Mutational analysis of a minibinder against the thioesterase YigI

The target was the bacterial medium/long-chain acyl-CoA thioesterase YigI.

Target sequence: MRLLDAGEGWCETEIEIGQQHEQQDGFIHAGVQATMADHSAGTAAATLIRPGQYVLTVEFKINLLRPAKGKQLRCRAEVLRPGKTLTVVESSLLTEKLVSKATVTIAVLDK

Starting binder sequence: SLSPAEQFRQVLRDFEASEGALDPDATGAAMYRLIDRVKRSPENTPAVLRELYKALADLMEENGVGLRDSRYQ

Nothing reported here was measured; all structures and effects on binding are computed predictions.

With Y32V, M60L and E61K, the binder was predicted to bind far less tightly than the starting design, which remained the template (the best design so far). In the template, Tyr32 hydrogen-bonded to the backbone of target Ala46 and lay against Ile49 and Pro51. Binder Met60 covered target Ala46 and Thr47, and binder Glu61 hydrogen-bonded to target Thr43. Valine cannot make the tyrosine's hydrogen bond, but the variant could not be placed reliably, and no single mutation could be blamed.

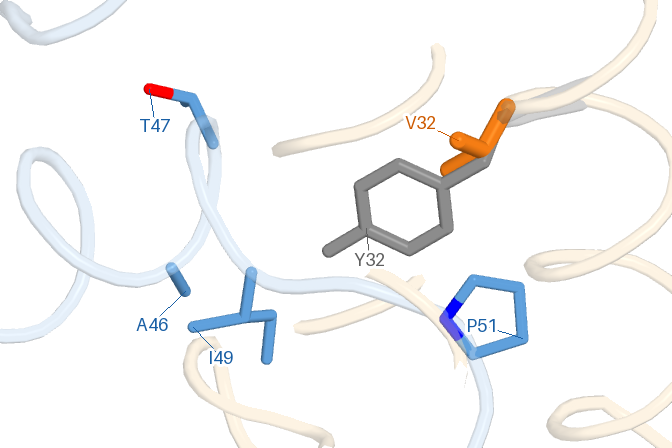
Y32V laid onto the template's pose, with the old side chain gray, the new one orange and target Ala46, Thr47, Ile49 and Pro51 blue. In every panel, a dashed line is a polar contact in that particular model; the text goes by what most predictions agree on, which may be fewer bonds.

The L67M variant, set against the template, was an equivalent binder in the prediction and was not kept. Leu67, in the binder's C-terminal loop, only grazed the target, whereas methionine settled against target Gly42, Thr43, Ala46 and Val55. The cost of ordering a more flexible side chain may have offset the closer fit.

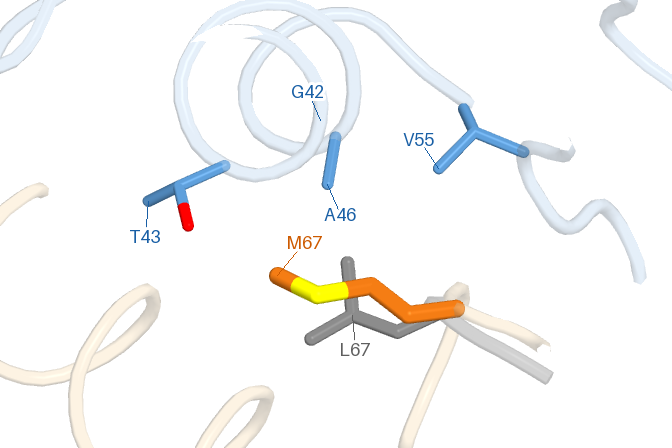
L67M with target Gly42, Thr43, Ala46 and Val55.

The predicted outcome of K39R was a loss of binding, and the template stood. Both lysine and arginine at this helix 2 position formed a salt bridge with target Glu8, but the bridge from binder Asp25 to target Lys111 disappeared. Accommodating the larger guanidinium group may have shifted the helix.

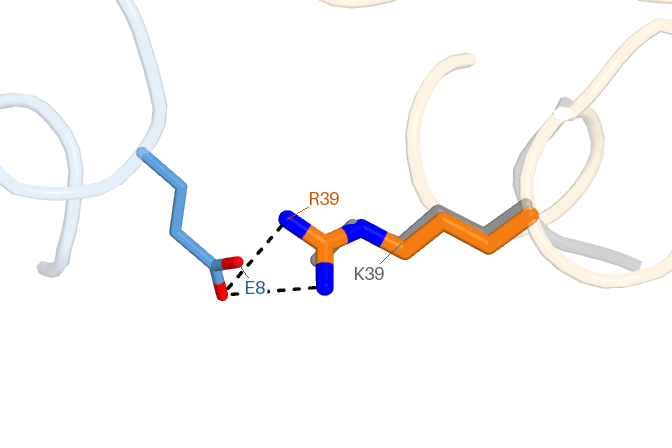
K39R with target Glu8.

With A29E, R50P and A57M, the modelled binder held the target less tightly, and the set was dropped. Binder positions 29 and 50 still touched target Pro51 and Trp10, respectively. Met57 reached target Leu3, Thr43, Ala46 and Thr47, where alanine had made little contact. Nearby, binder Met60 lost target Ala46, and the hydrogen bond from binder Glu61 moved from target Thr43 to His39. Crowding by methionine or strain from a proline in helix 3 could explain the loss, although neither was tested alone.

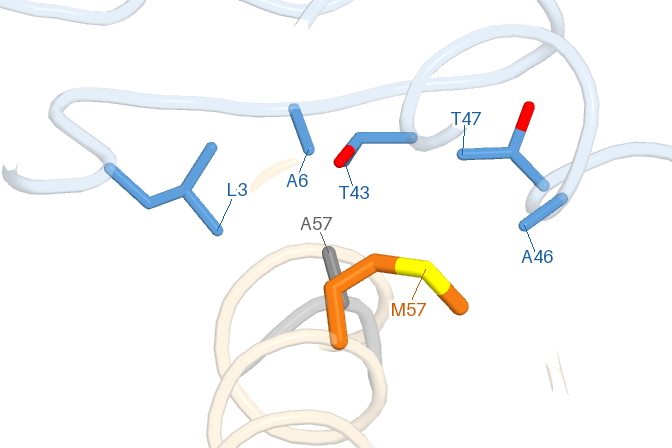
A57M with target Leu3, Ala6, Thr43, Ala46 and Thr47.

The Y53K variant was predicted to be a far weaker binder than the template and was rejected. Tyr53, on binder helix 3, had rested against target Gly7, Glu8 and Thr47, and with lysine no dependable binding mode emerged. Glycine leaves the backbone exposed, a surface well suited to a flat ring. A flexible cation apparently could not substitute, even beside an acidic residue.

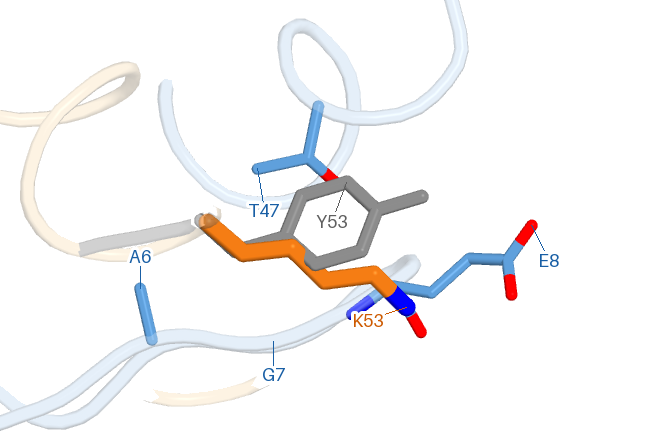
Y53K laid onto the template's pose, with target Ala6, Gly7, Glu8 and Thr47.

The computed outcome of Y53N, E61I and R68L was a large loss of binding, leaving the template unchanged. The step removed the binder's Tyr53 ring, the Glu61 carboxylate that bonded to target Thr43, and Arg68, which only brushed target Tyr54. The variant's position on the target was uncertain. Given Y53K, loss of the ring was a plausible cause, though the other mutations may have contributed.

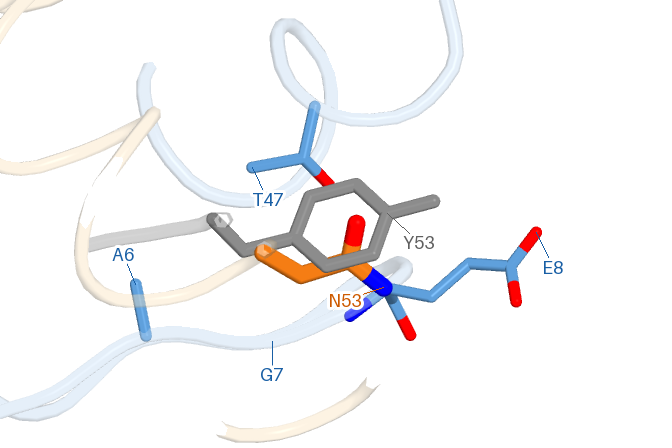
Y53N laid onto the template's pose, with target Ala6, Gly7, Glu8 and Thr47.

With K54R, E61F and D69K, the binder was expected to bind about as tightly as the template, which was retained. Lys54 had lain along target Leu3, Leu4 and Asp5; arginine bonded to the Leu4 backbone and paired with Asp5. Binder Phe61 gave up the hydrogen bond to target Thr43 but nestled among Met1, Arg2, Leu3, Thr13, His39 and Thr43. In the binder's loop, Lys69 lost the contact that aspartate had made with target Tyr54. Gains and losses may have cancelled.

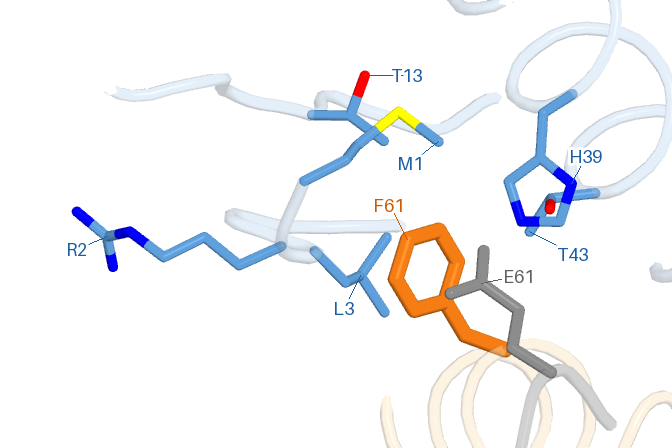
E61F with target Met1, Arg2, Leu3, Thr13, His39 and Thr43.

The variant carrying D58K, E61F and R68D was a stronger binder in the prediction and became the template. Phe61 filled the same target pocket as in the previous step. Binder position 58 stayed marginal to target Leu3, and position 68 traded a faint contact with target Tyr54 for faint ones with Val55 and Leu56. In both steps, hydrogen bonds appeared from binder Arg50 to the target Ala6 backbone and from binder Tyr53 to target Glu8. Burial of the phenyl ring probably helped, but E61F had also been part of a neutral set, so the accompanying mutations evidently mattered.

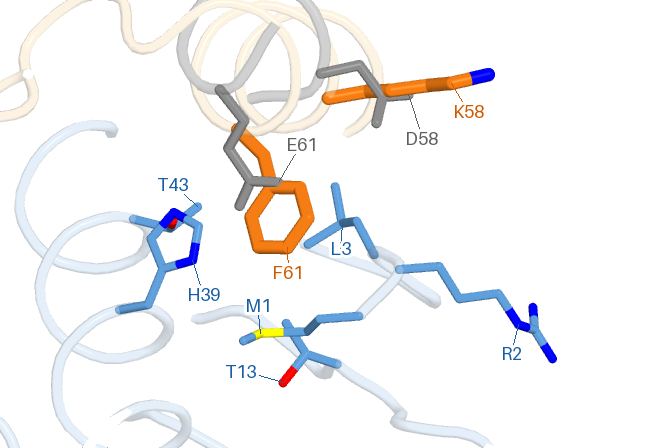
E61F and D58K with target Met1, Arg2, Leu3, Thr13, His39 and Thr43.

The outcome of R50K was a predicted gain in binding, and the mutation was carried forward. Like arginine, lysine at this helix 3 position paired with target Asp5 and leaned on Trp10, but in this model it packed against Ala6 instead of bonding to its backbone. Binder Lys54 also gained a salt bridge to target Asp5. The slimmer side chain may have let both lysines share that carboxylate.

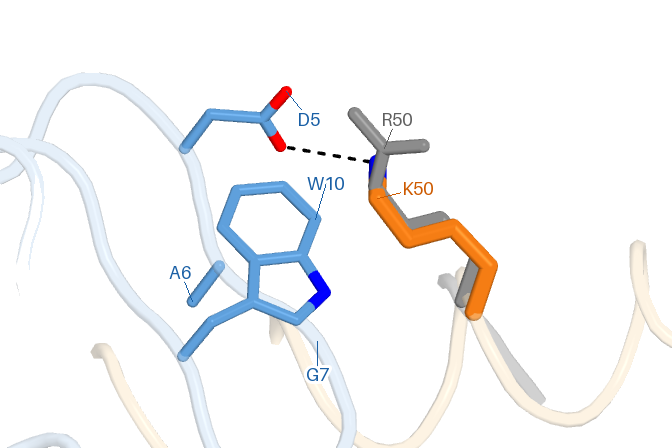
R50K with target Asp5, Ala6, Gly7 and Trp10.

With D25N, F61Y and G66Y, the binder was computed to bind far less tightly, and none of them was kept. Neutralizing binder Asp25 removed its salt bridge to target Lys111. Tyr61 bonded to the backbone of target Met1 but lost touch with Thr13 and Thr43. Binder Gly66 had made a main-chain hydrogen bond with target Val55, which tyrosine exchanged for contact with Ala46, perhaps because the loop needed glycine's conformational freedom. Each mutation cost an interaction, and their shares could not be separated.

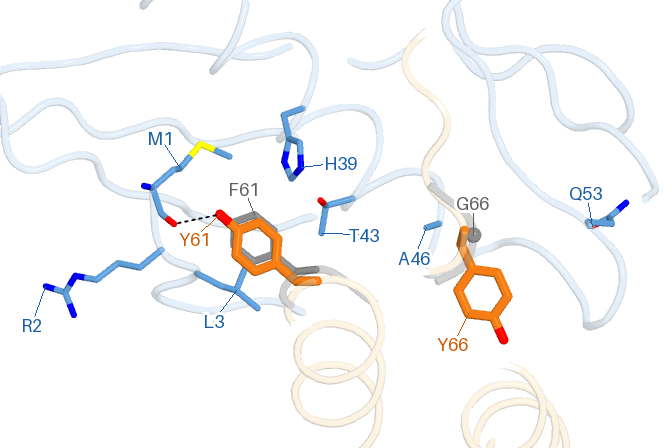
F61Y and G66Y with target Met1, Arg2, Leu3, His39, Thr43, Ala46 and Gln53.

The K54R variant, compared with the template, was modelled as an equivalent binder and was not adopted. Arginine preserved the salt bridge to target Asp5 and added a hydrogen bond to the Leu4 backbone. Such bonds often merely replace bonds to water, which may explain the lack of benefit.

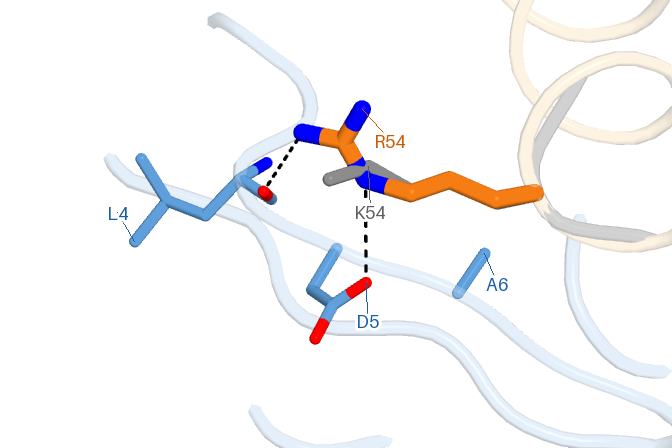
K54R with target Leu4, Asp5 and Ala6.

The computed outcome of M60I was a gain in binding, and this variant became the template. Binder Met60 had by then touched only target Ala46, whereas isoleucine spanned Thr43, Ala46 and Thr47 on one face of a target helix. The hydrogen bond from binder Tyr32 to the target Ala46 backbone also reappeared. A compact, branched side chain probably fitted the methyl groups of this surface better. Leucine had been tried only alongside Y32V and E61K, so it offered no clean comparison.

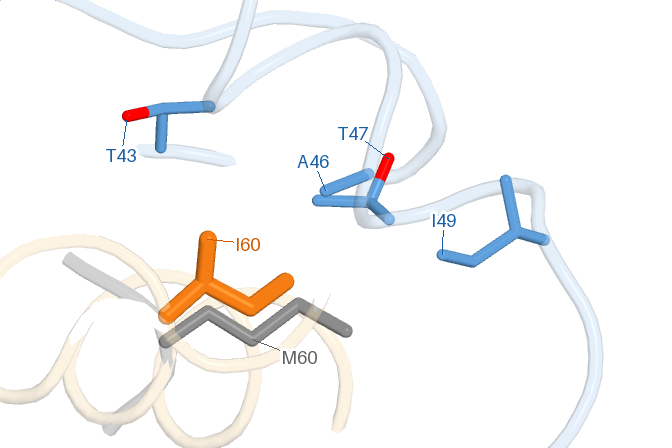
M60I with target Thr43, Ala46, Thr47 and Ile49.

With L52F, the binder was predicted to bind just as tightly, and leucine was retained. Although this helix 3 position adjoined binder Tyr53, neither side chain made lasting contact with the target, consistent with the lack of effect.

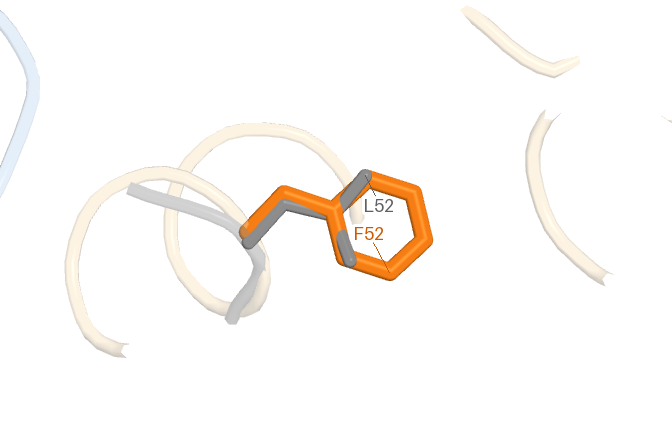
L52F, with no target residue near enough to be drawn.

The K54R variant, now built on the template containing Ile60, was again an equivalent binder in the prediction and was set aside. As before, it kept the salt bridge to target Asp5 and added a bond to the Leu4 backbone, suggesting that either cation served here.

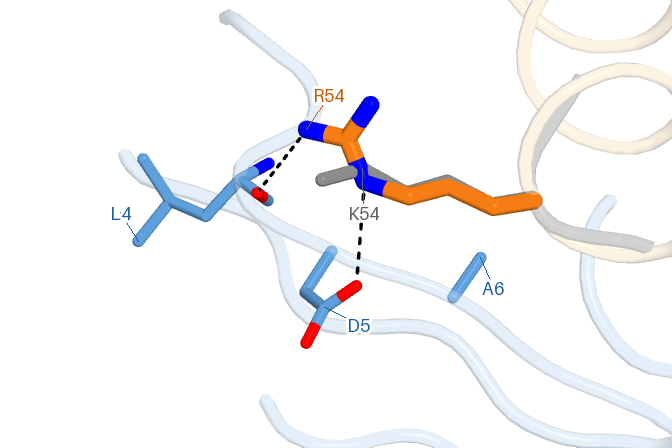
K54R beside target Leu4, Asp5 and Ala6.

The outcome of A29V was no real change in predicted binding, so alanine stayed. Both residues packed from helix 2 against target Pro51, but with valine, binder Arg33 lost its own contact with that proline. The added bulk seemed only to redistribute the packing.

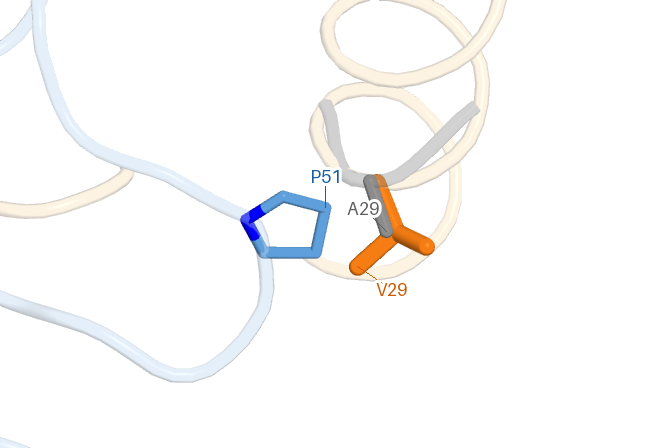
A29V with target Pro51.

With R33M, the modelled binder held the target about as tightly, and the template was unchanged. Arg33 on helix 2 had touched target Pro51, while methionine made no persistent contact. Together with A29V, this suggested that the arginine's contact contributed little.

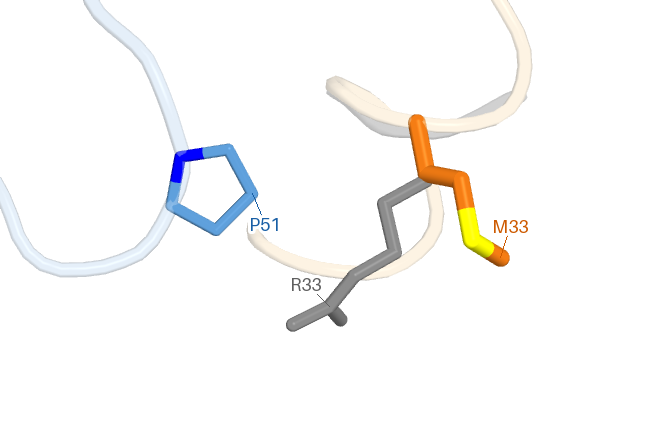
R33M with target Pro51.

The best design overall carried R50K, D58K, M60I, E61F and R68D. It was predicted to bind far more strongly than the starting design, and its interface was modelled with confidence.

Final binder sequence: SLSPAEQFRQVLRDFEASEGALDPDATGAAMYRLIDRVKRSPENTPAVLKELYKALAKLIFENGVGLDDSRYQ

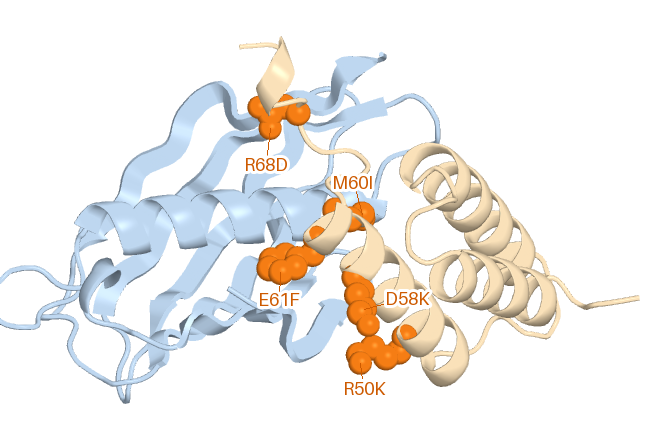
The final complex, with the target pale blue, the binder pale orange and side chains that differ from the start as orange spheres.

Overall, the predictions favored a binder that met this target mainly through helix 3. Its central positions were a tyrosine at 53 over target Gly7, Glu8 and Thr47, and an isoleucine at 60 against target Thr43, Ala46 and Thr47. A phenylalanine at 61 filled the pocket around target Leu3, Thr13 and His39, although its contribution was never isolated. Target Asp5 was matched by positive charges at binder positions 50 and 54, with lysine preferred at 50 and either lysine or arginine accepted at 54.

Around this core, the favored design used Tyr32 on helix 2 to engage target Ala46, Ile49 and Pro51, and paired binder Asp25 and Lys39 with target Lys111 and Glu8, respectively. In the final model, binder loop residues Gly66 and Asp68 both made main-chain hydrogen bonds to target Val55. The predictions argued directly against lysine at binder position 53 and arginine at 39. From combined mutations only, they also cautioned against proline at 50 and against replacing Asp25, Tyr32 or Gly66. The hydrophobic substitutions tried singly at binder positions 29, 33, 52 and 67 brought no predicted benefit.